Nanobody mutations against a MoaD/ThiS family protein

A phenylalanine in a loop, with an arginine a short way along the chain on either side, marks the binding site on this MoaD/ThiS family protein from Myxococcia. The binder is a nanobody of 112 residues. All structures and effects on binding described here come from prediction, and none from laboratory measurement.

Target sequence: MKIKVRLFGAFRNYGNGSLLEVELDPGATVAALREALRVHVKEPRLLSDSAFADETAVLIDAQVLRDGTTVAVLPPVCGG

Starting nanobody: EVQLVESGGGLVQAGGSLRLSCVASGITVSESELAWYRQPPGNERDWVATIVFALIRYADSVKGRFTVSRDNAKNTLYLQMNSLEPEDTATYYCWDDEYDIWGQGTLVTVSS

The predicted pose of the binder on its target:
């Protein structure tokens, strides 16, 4: 399944126009997405502390992702 | 071209409420990192709040009194300010992170 990731703050330059598409196994969680992003984001401490959200909620690592979901990733330092 | 236009500022008595608007063009507010800042007279611009998707953060000084929201149909960001104090007197700006664009500001004056 594919997850669209919008990159904000310090993460902005790791994507193509602040956007990444990440392939995950079906039933993968936010934790799996955070781990997969390590290939693209060369700031592991920043990534481990980052916030994940969709249009409706702030996401926790245990939440299961759905195919085609867009997820915002925000570093912990700038306002959130 | 990206543009942000603030409005809704004015004179209000302490304890009162005011809602500021920031109308955006050239960006989609539902998909953008947007923030409110304020500049008190003779002071530096201070961060107030940030919104990106469902994630909202507030400065400690305004937490519990100010609320950020969006109207996606109007492409507009709001700042609801309650329990206003004279220390909230400032020019309020909205800001877009991606393009580093500021609005012109809207002045809020809180009198005792």
């Amino acid at each position: 399944m594919k997850i669209k990731v919008r990159l904000f703050g310090a993460f902005r330059n790791y994507g193509n126009g602040s956007l990444l598409e990440v392939e995950l196994d079906p039933g993968a969680t936010v934790a799996a997405l955070r781990e997969a992003l390590r290939v693209h984001v060369k700031e592991p401490r920043l990534l481990s502390d980052s916030a994940f959200a969709d249009e409706t909620a702030v996401l926790i690592d245990a939440q299961v992702l759905r195919d085609g979901t867009t997820v915002a990733v925000l570093p912990p330092v700038c306002g959130g | 071209e990206v543009q942000l236009v603030e409005s809704g500022g004015g004179l209000v008595q302490a304890g009162g409420s005011l809602r500021l608007s920031c109308v955006a063009s050239g960006i989609t507010v539902s998909e953008s990192e947007l923030a409110w800042y304020r500049q008190p007279p003779g002071n530096e611009r201070d961060w107030v709040a940030t919104i990106v998707f469902a994630l909202i953060r507030y400065a400690d000084s305004v937490k519990g009194r100010f609320t950020v929201s969006r109207d996606n149909a109007k492409n507009t960001l709001y700042l609801q300010m309650n329990s206003l104090e004279p220390e909230d007197t400032a020019t309020y700006y909205c800001w877009d992170d991606e393009y580093d664009i500021w609005g012109q500001g809207t002045l809020v004056t809180v009198s005792s």

Residues are numbered sequentially along each chain, without an antibody numbering scheme. At the start, the binder's CDR2 loop lies across the target's strands and neighbouring loops, CDR1 reaches target Arg6 and Phe8, and CDR3 reaches target Arg12. Every mutation is made in the binder, and each mutant is built on and compared with the running best, initially the starting nanobody.

Mutant 1. The complex bearing Ala54Trp is predicted to be looser than with the running best. Ala54, in CDR2, makes a backbone-to-backbone hydrogen bond with target Asp54 and rests against target Thr56 and Ala57. Tryptophan yields no reliable binding arrangement, perhaps because its ring cannot fit where the backbones run so close.

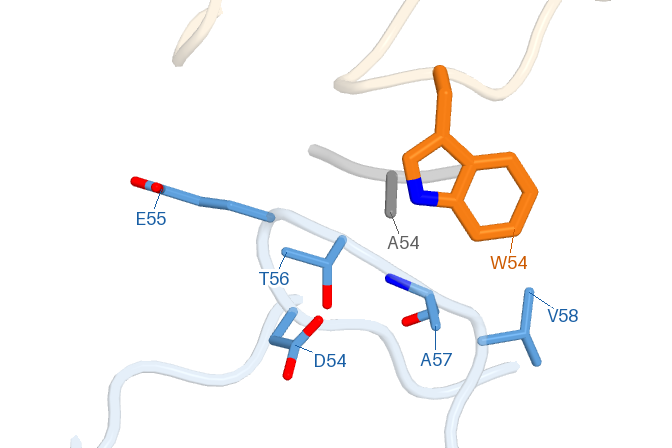
Ala54Trp beside target Asp54, Thr56 and Ala57, with the old side chain gray, the new one orange and target residues blue. Here and below, any dashes link polar atoms that lie close in one sampled model; the discussion ignores those that don't recur across predictions.

Mutant 2. With Phe53Tyr, the binder is expected to hold the target about as well as before. This CDR2 phenylalanine lies against target Arg6, Ala53, Asp54, Glu55, Thr70 and Ala72. Tyrosine hydrogen-bonds to Arg6 and reaches Phe8 but leaves Ala53 and Thr70, while binder Arg57 gains a hydrogen bond to the target's Pro75 backbone. Gains and losses seem to cancel, and phenylalanine stays.

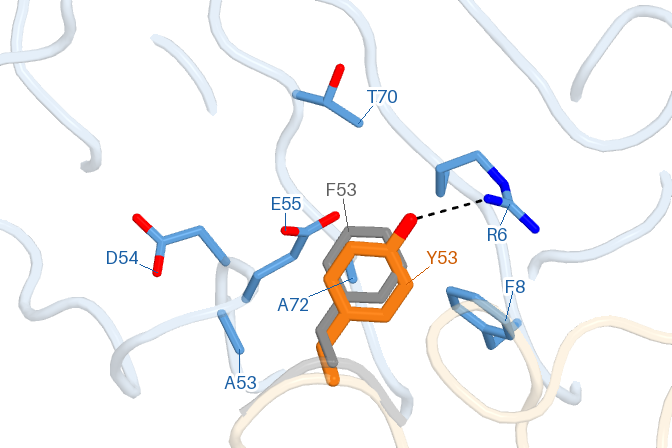
Phe53Tyr among target Arg6, Phe8, Asp54, Glu55 and Ala72.

Mutant 3. The modelled interface after Asp97Lys is plausibly less stable. Asp97, in CDR3, forms a salt bridge with target Arg12, and with lysine the binder finds no dependable placement. Swapping an opposite charge for a like one probably turns attraction into repulsion, so aspartate stays.

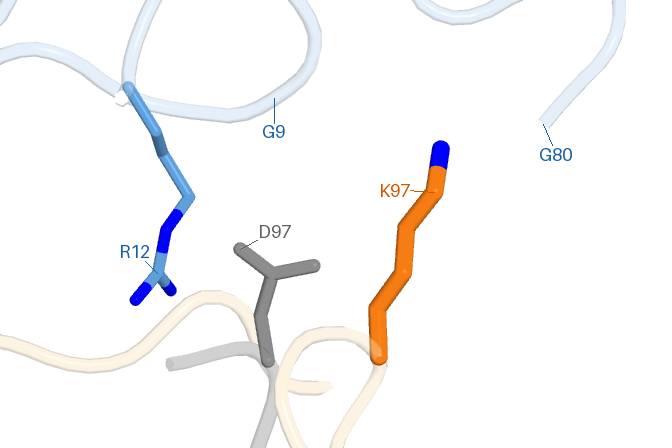
Asp97Lys near target Gly9 and Arg12.

Mutant 4. Phe53Ile with Leu55Ser gives a complex predicted to be looser. The pair removes the broad aromatic ring and shrinks the CDR2 leucine that contacts target Ala51, Val58 and Leu74. No convincing complex emerges. Lost nonpolar surface is a reasonable explanation, though neither mutation can be blamed individually.

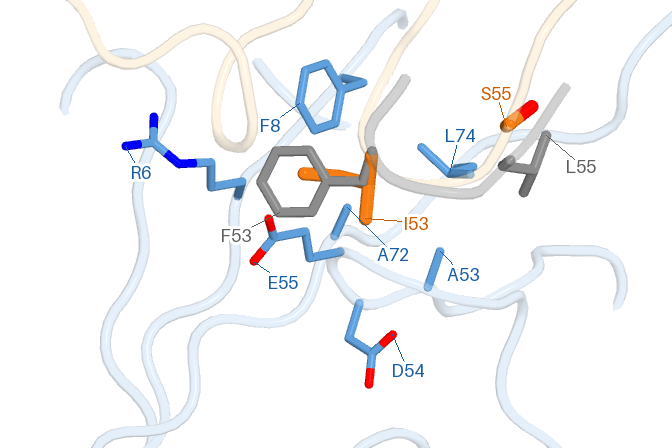
Phe53Ile and Leu55Ser near target Phe8, Ala53, Ala72 and Leu74.

Mutant 5. Ala54Val is expected to make the binder grip more loosely, and its placement becomes uncertain. Valine is far smaller than tryptophan, but it branches right beside the backbone. Even that may crowd target Thr56 and Ala57 and disturb the hydrogen bond to target Asp54.

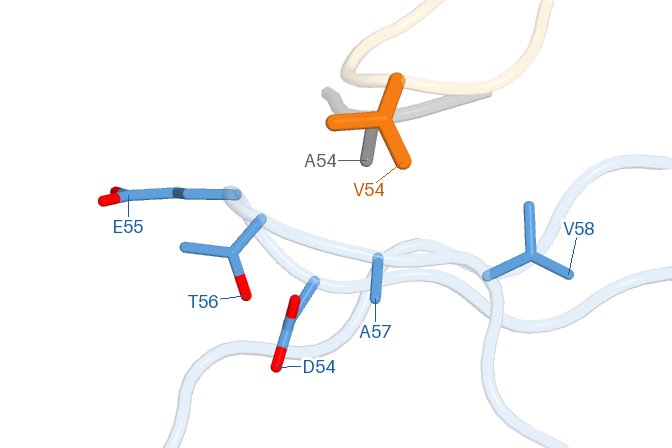
Ala54Val beside target Asp54, Thr56 and Ala57.

Mutant 6. After Glu31Trp and Leu55Ile, the modelled interface is about as stable as before. In CDR1, tryptophan keeps the glutamate's backbone hydrogen bond to target Arg6, lies against Arg6, Glu55 and Thr70, and hydrogen-bonds to Glu55. Isoleucine trades target Val58 for Ala53. Binder Arg57 also engages target Pro75 and Pro76, and binder Glu98 pairs with target Arg6. More contacts do not guarantee a better prediction, and the pair is set aside.

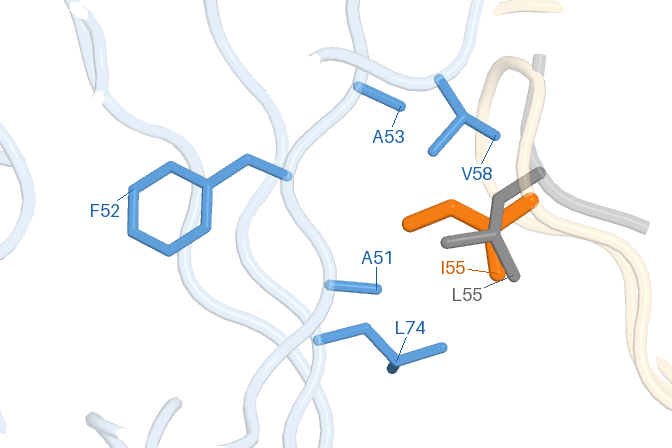
Leu55Ile among target Ala51, Ala53, Val58 and Leu74.

Mutant 7. The complex carrying Ala54Leu is computed to be looser, with no trustworthy geometry. Leucine branches farther from the backbone than valine, yet it too forfeits alanine's fit against target Thr56 and Ala57. The limit here appears to be room, whatever the side chain's shape.

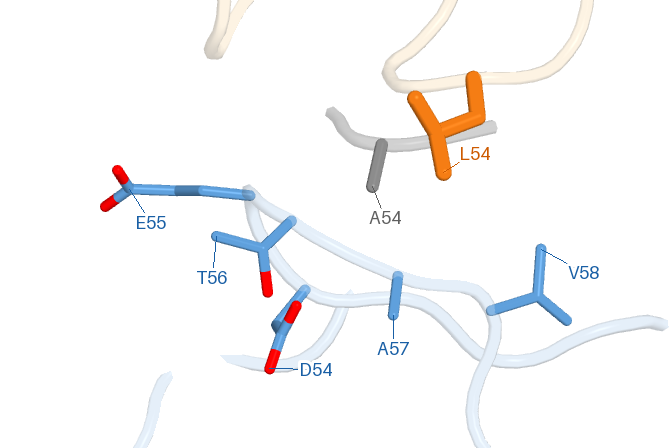
Ala54Leu beside target Asp54, Thr56 and Ala57.

Mutant 8. With Val52Ala and Leu55Glu, the binder is predicted to bind more loosely. Val52, in CDR2, touches target Phe8 and Leu74, and Leu55 shares the Leu74 contact. The mutant has no settled position on the target. A carboxylate is costly to bury among nonpolar groups, which may contribute, but the two effects cannot be separated.

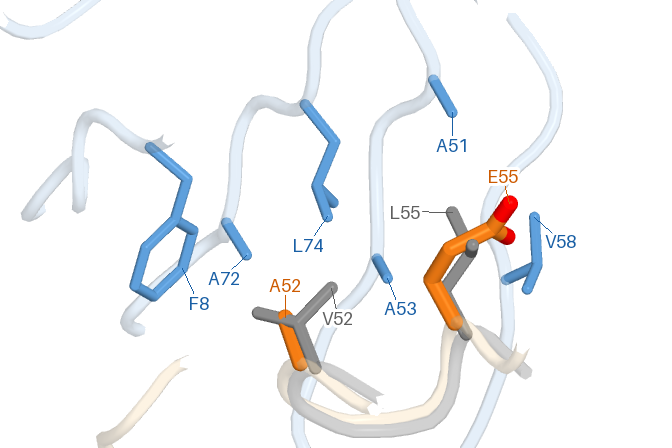
Val52Ala and Leu55Glu near target Phe8, Val58 and Leu74.

Mutant 9. Val52Ala with Leu55Phe leaves an interface that is predicted to be less stable. Position 55 stays hydrophobic this time, yet there is again no reliable complex, so charge cannot explain both results. Reshaping both side chains that meet target Leu74 may be too much for this design.

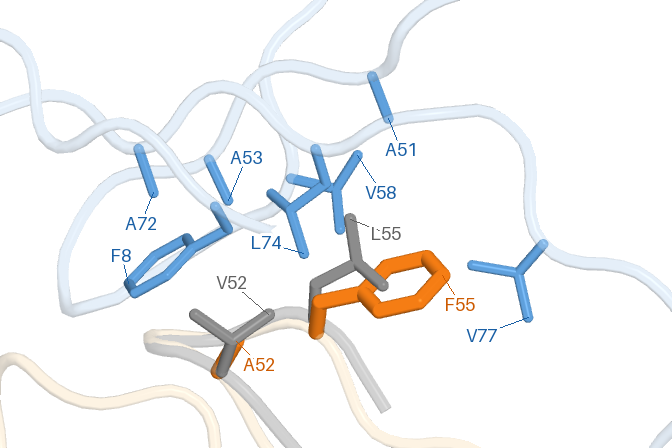
Val52Ala and Leu55Phe near target Phe8, Ala51, Val58 and Leu74.

Mutant 10. The complex with Arg57Gln and Glu98Trp is expected to be looser. Arg57, in CDR2, only grazes target Ala51, and Glu98, in CDR3, only brushes target Arg6 and Arg12. Such faint contacts do not explain why the binder's placement becomes uncertain, although losing an acid near arginines could matter.

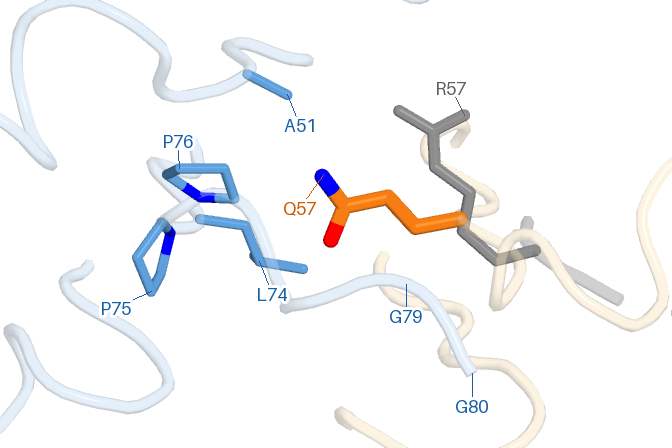
Arg57Gln near target Ala51, Pro75 and Pro76.

Mutant 11. Phe53Asn is predicted to loosen binding, leaving no credible arrangement. A small polar amide presumably cannot cover the stretch from target Arg6 to Ala72 as a ring does. Since tyrosine is tolerated, this single mutation suggests that position 53 needs a large, flat side chain.

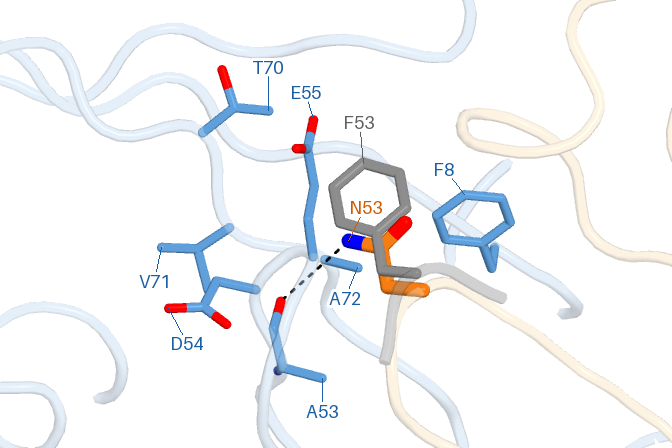
Phe53Asn among target Ala53, Asp54, Glu55, Thr70 and Ala72.

Mutant 12. After Phe53Tyr and Ala54Ser, the modelled interface is less stable and its geometry unresolved. Tyrosine alone is neutral, which points to serine or to the combination. Even an added hydroxyl may be unwelcome against target Thr56 and Ala57. The starting nanobody remains the running best.

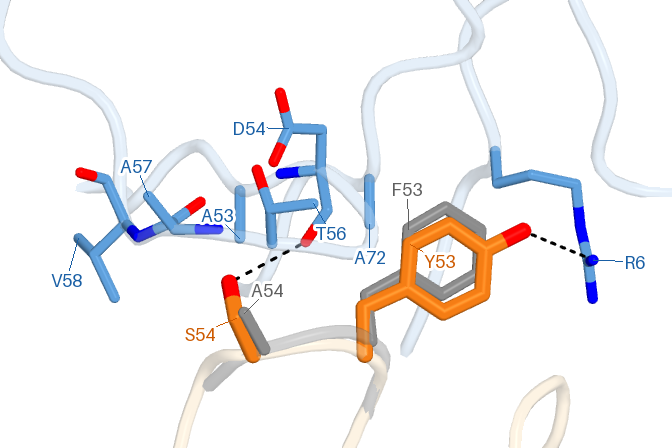
Phe53Tyr and Ala54Ser near target Arg6, Asp54, Thr56 and Ala57.

Mutant 13. The complex bearing Glu31Gln and Glu33Leu is predicted to be far tighter. Gln31 retains the backbone bond to target Arg6 and adds a hydrogen bond to target Glu55. Leu33, also in CDR1, keeps the contact with target Phe8 and extends to Leu74, which binder Val52 releases. Binder Arg57 gains contacts with target Pro75 and Cys78, and binder Asp97 bonds to the target's Gly9 backbone. Removing acids from beside an acid and a nonpolar patch probably helps, though the credit is shared. This becomes the running best.

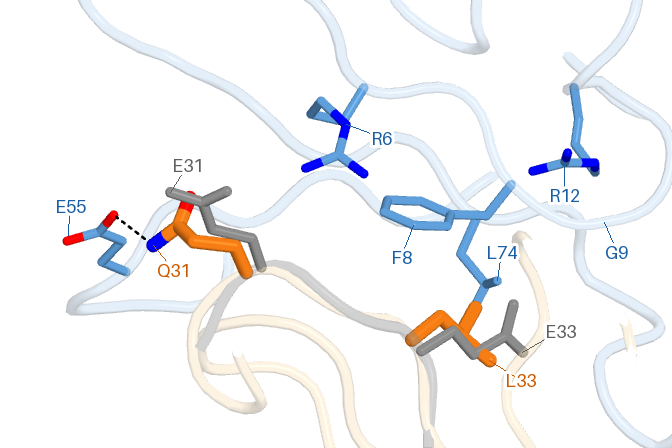
Glu31Gln and Glu33Leu near target Arg6, Phe8, Glu55 and Leu74.

Mutant 14. With Gln31Trp and Leu55Ile, the binder is expected to bind more loosely. Tryptophan lies against target Arg6 and Thr70 and keeps the backbone bond, but glutamine's hydrogen bond to target Glu55 disappears. Isoleucine again exchanges target Val58 for Ala53. Either loss could be responsible, and neither mutation is kept.

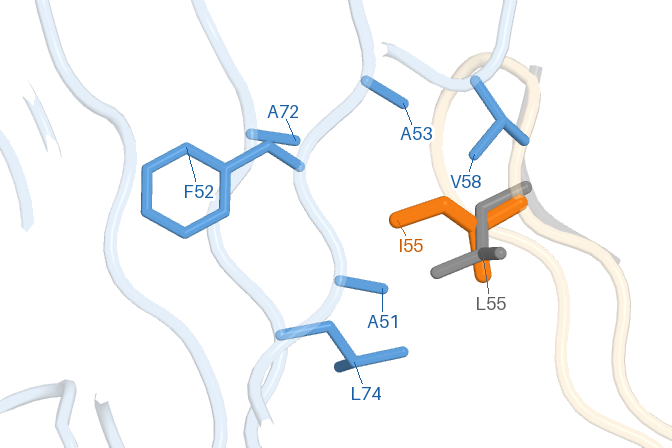
Leu55Ile among target Ala51, Ala53, Val58 and Leu74.

Mutant 15. The modelled interface after Ser30Arg and Gln31Trp is more stable. Ser30, in CDR1, has no lasting contact, whereas arginine forms a salt bridge with target Glu55. Trp31 gives up glutamine's hydrogen bond to Glu55 but rests on target Arg6, Glu55 and Thr70. Binder Phe53 gains contacts with target Arg6 and Val71, and binder Asp97 with target Phe8. Arginine may supply the polar partner that Glu55 loses, and the pair enters the running best.

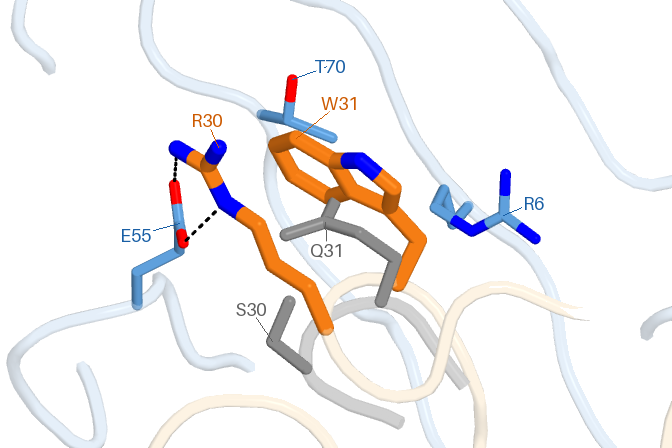
Ser30Arg and Gln31Trp beside target Arg6, Glu55 and Thr70.

Mutant 16. Leu55Phe with Arg57Met gives a complex predicted to be looser. Phenylalanine keeps target Val58 and Leu74 and adds Ala51, while methionine settles on target Cys78 in place of arginine's light contacts around Pro75 and Pro76. Binder Leu33, however, loses target Leu74. The larger ring may displace it, but the cause is not isolated, and both mutations are dropped.

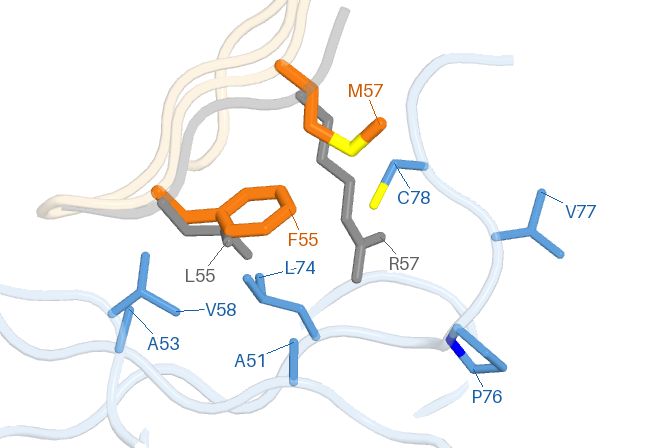
Leu55Phe and Arg57Met near target Ala51, Val58, Leu74 and Cys78.

Mutant 17. With Arg30Glu and Trp95Tyr, predicted binding is far looser. Glu30 puts a negative charge beside target Glu55 where there was a salt bridge. In CDR3, Trp95 covers target Gly79 and Gly80, but the smaller tyrosine keeps no steady contact. Binder Val52 gains target Ala72, while binder Leu33 and Phe53 both lose contacts. Repulsion and lost packing probably compound, and the running best stands.

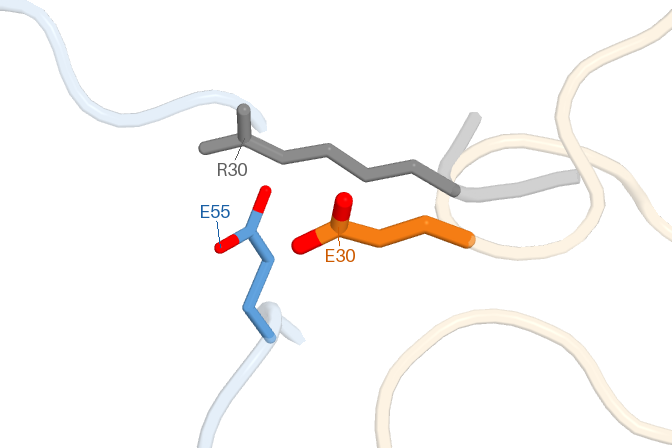
Arg30Glu beside target Glu55.

Mutant 18. After Trp31Arg and Thr50Tyr, the modelled interface is far less stable. Arg31 preserves the backbone bond but loses the ring's packing and brings a positive charge close to target Arg6, whose salt bridge with binder Glu98 disappears. In CDR2, Thr50 only skims target Cys78 and Gly79, whereas tyrosine reaches target Leu74. Repulsion is a likely contributor, though tyrosine's bulk may also count, and the pair is discarded.

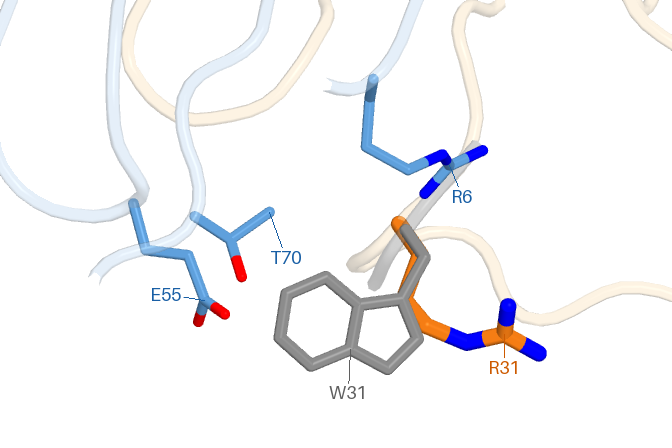
Trp31Arg beside target Arg6, Glu55 and Thr70.

Mutant 19. The complex bearing Val52Ala is predicted to be tighter. Alanine keeps target Leu74 and gives up target Phe8, which binder Phe53 now touches, perhaps because it has more room. Packing is lost between binder Trp31 and target Arg6, Phe53 and target Val71, and Leu55 and target Leu74, so contacts only partly explain the gain. The mutation is kept, although it appears in the looser mutants 8 and 9: its effect apparently depends on its neighbours.

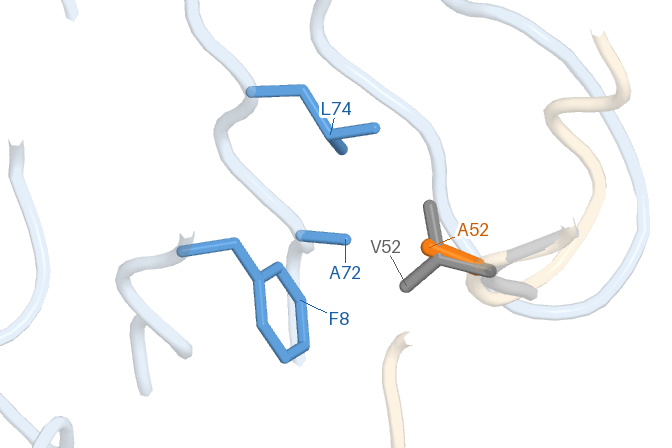
Val52Ala near target Phe8, Ala72 and Leu74.

The overall best carries Ser30Arg, Glu31Trp, Glu33Leu and Val52Ala. It is predicted to bind far better than the starting nanobody, with a confidently modelled interface.

Final nanobody: EVQLVESGGGLVQAGGSLRLSCVASGITVRWSLLAWYRQPPGNERDWVATIAFALIRYADSVKGRFTVSRDNAKNTLYLQMNSLEPEDTATYYCWDDEYDIWGQGTLVTVSS

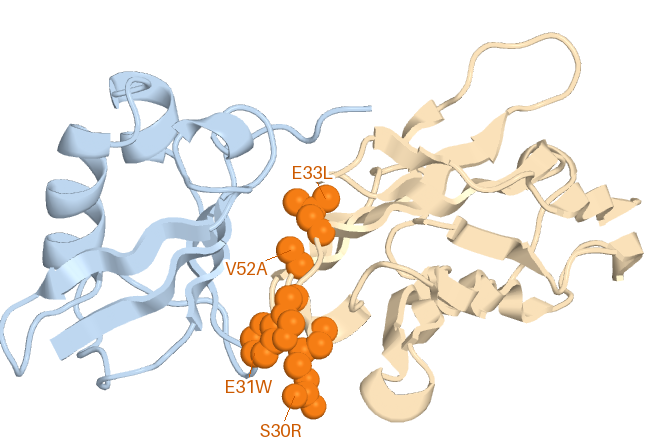
The whole final complex, with the target pale blue, the binder pale orange and side chains that differ from the start as orange spheres.

Against this target, the predictions favor a closely fitted nonpolar centre. Binder position 53 needs an aromatic ring, and position 54 is best left as alanine, bonded through its backbone to target Asp54. Leu55 meets target Val58, and no mutant replacing it improves the prediction. Leu33 covers target Phe8 and Leu74, and in this setting a small residue suits position 52.

Around that centre, the predictions favor complementary charges: binder Arg30 against target Glu55, Asp97 against target Arg12, and Glu98 against target Arg6. Binder Trp31, paired with Arg30, lies over target Glu55 and Thr70. The target's C-terminal tail is held by binder Arg57, which bonds to the backbone of Pro75 and Pro76, and by the aromatic Trp95 and framework Tyr37 and Trp47, which cover Cys78 to Gly80.

The predictions disfavor anything larger than alanine at binder position 54, a small polar residue at 53, an acid facing target Glu55, and positive charges facing target Arg6 or Arg12.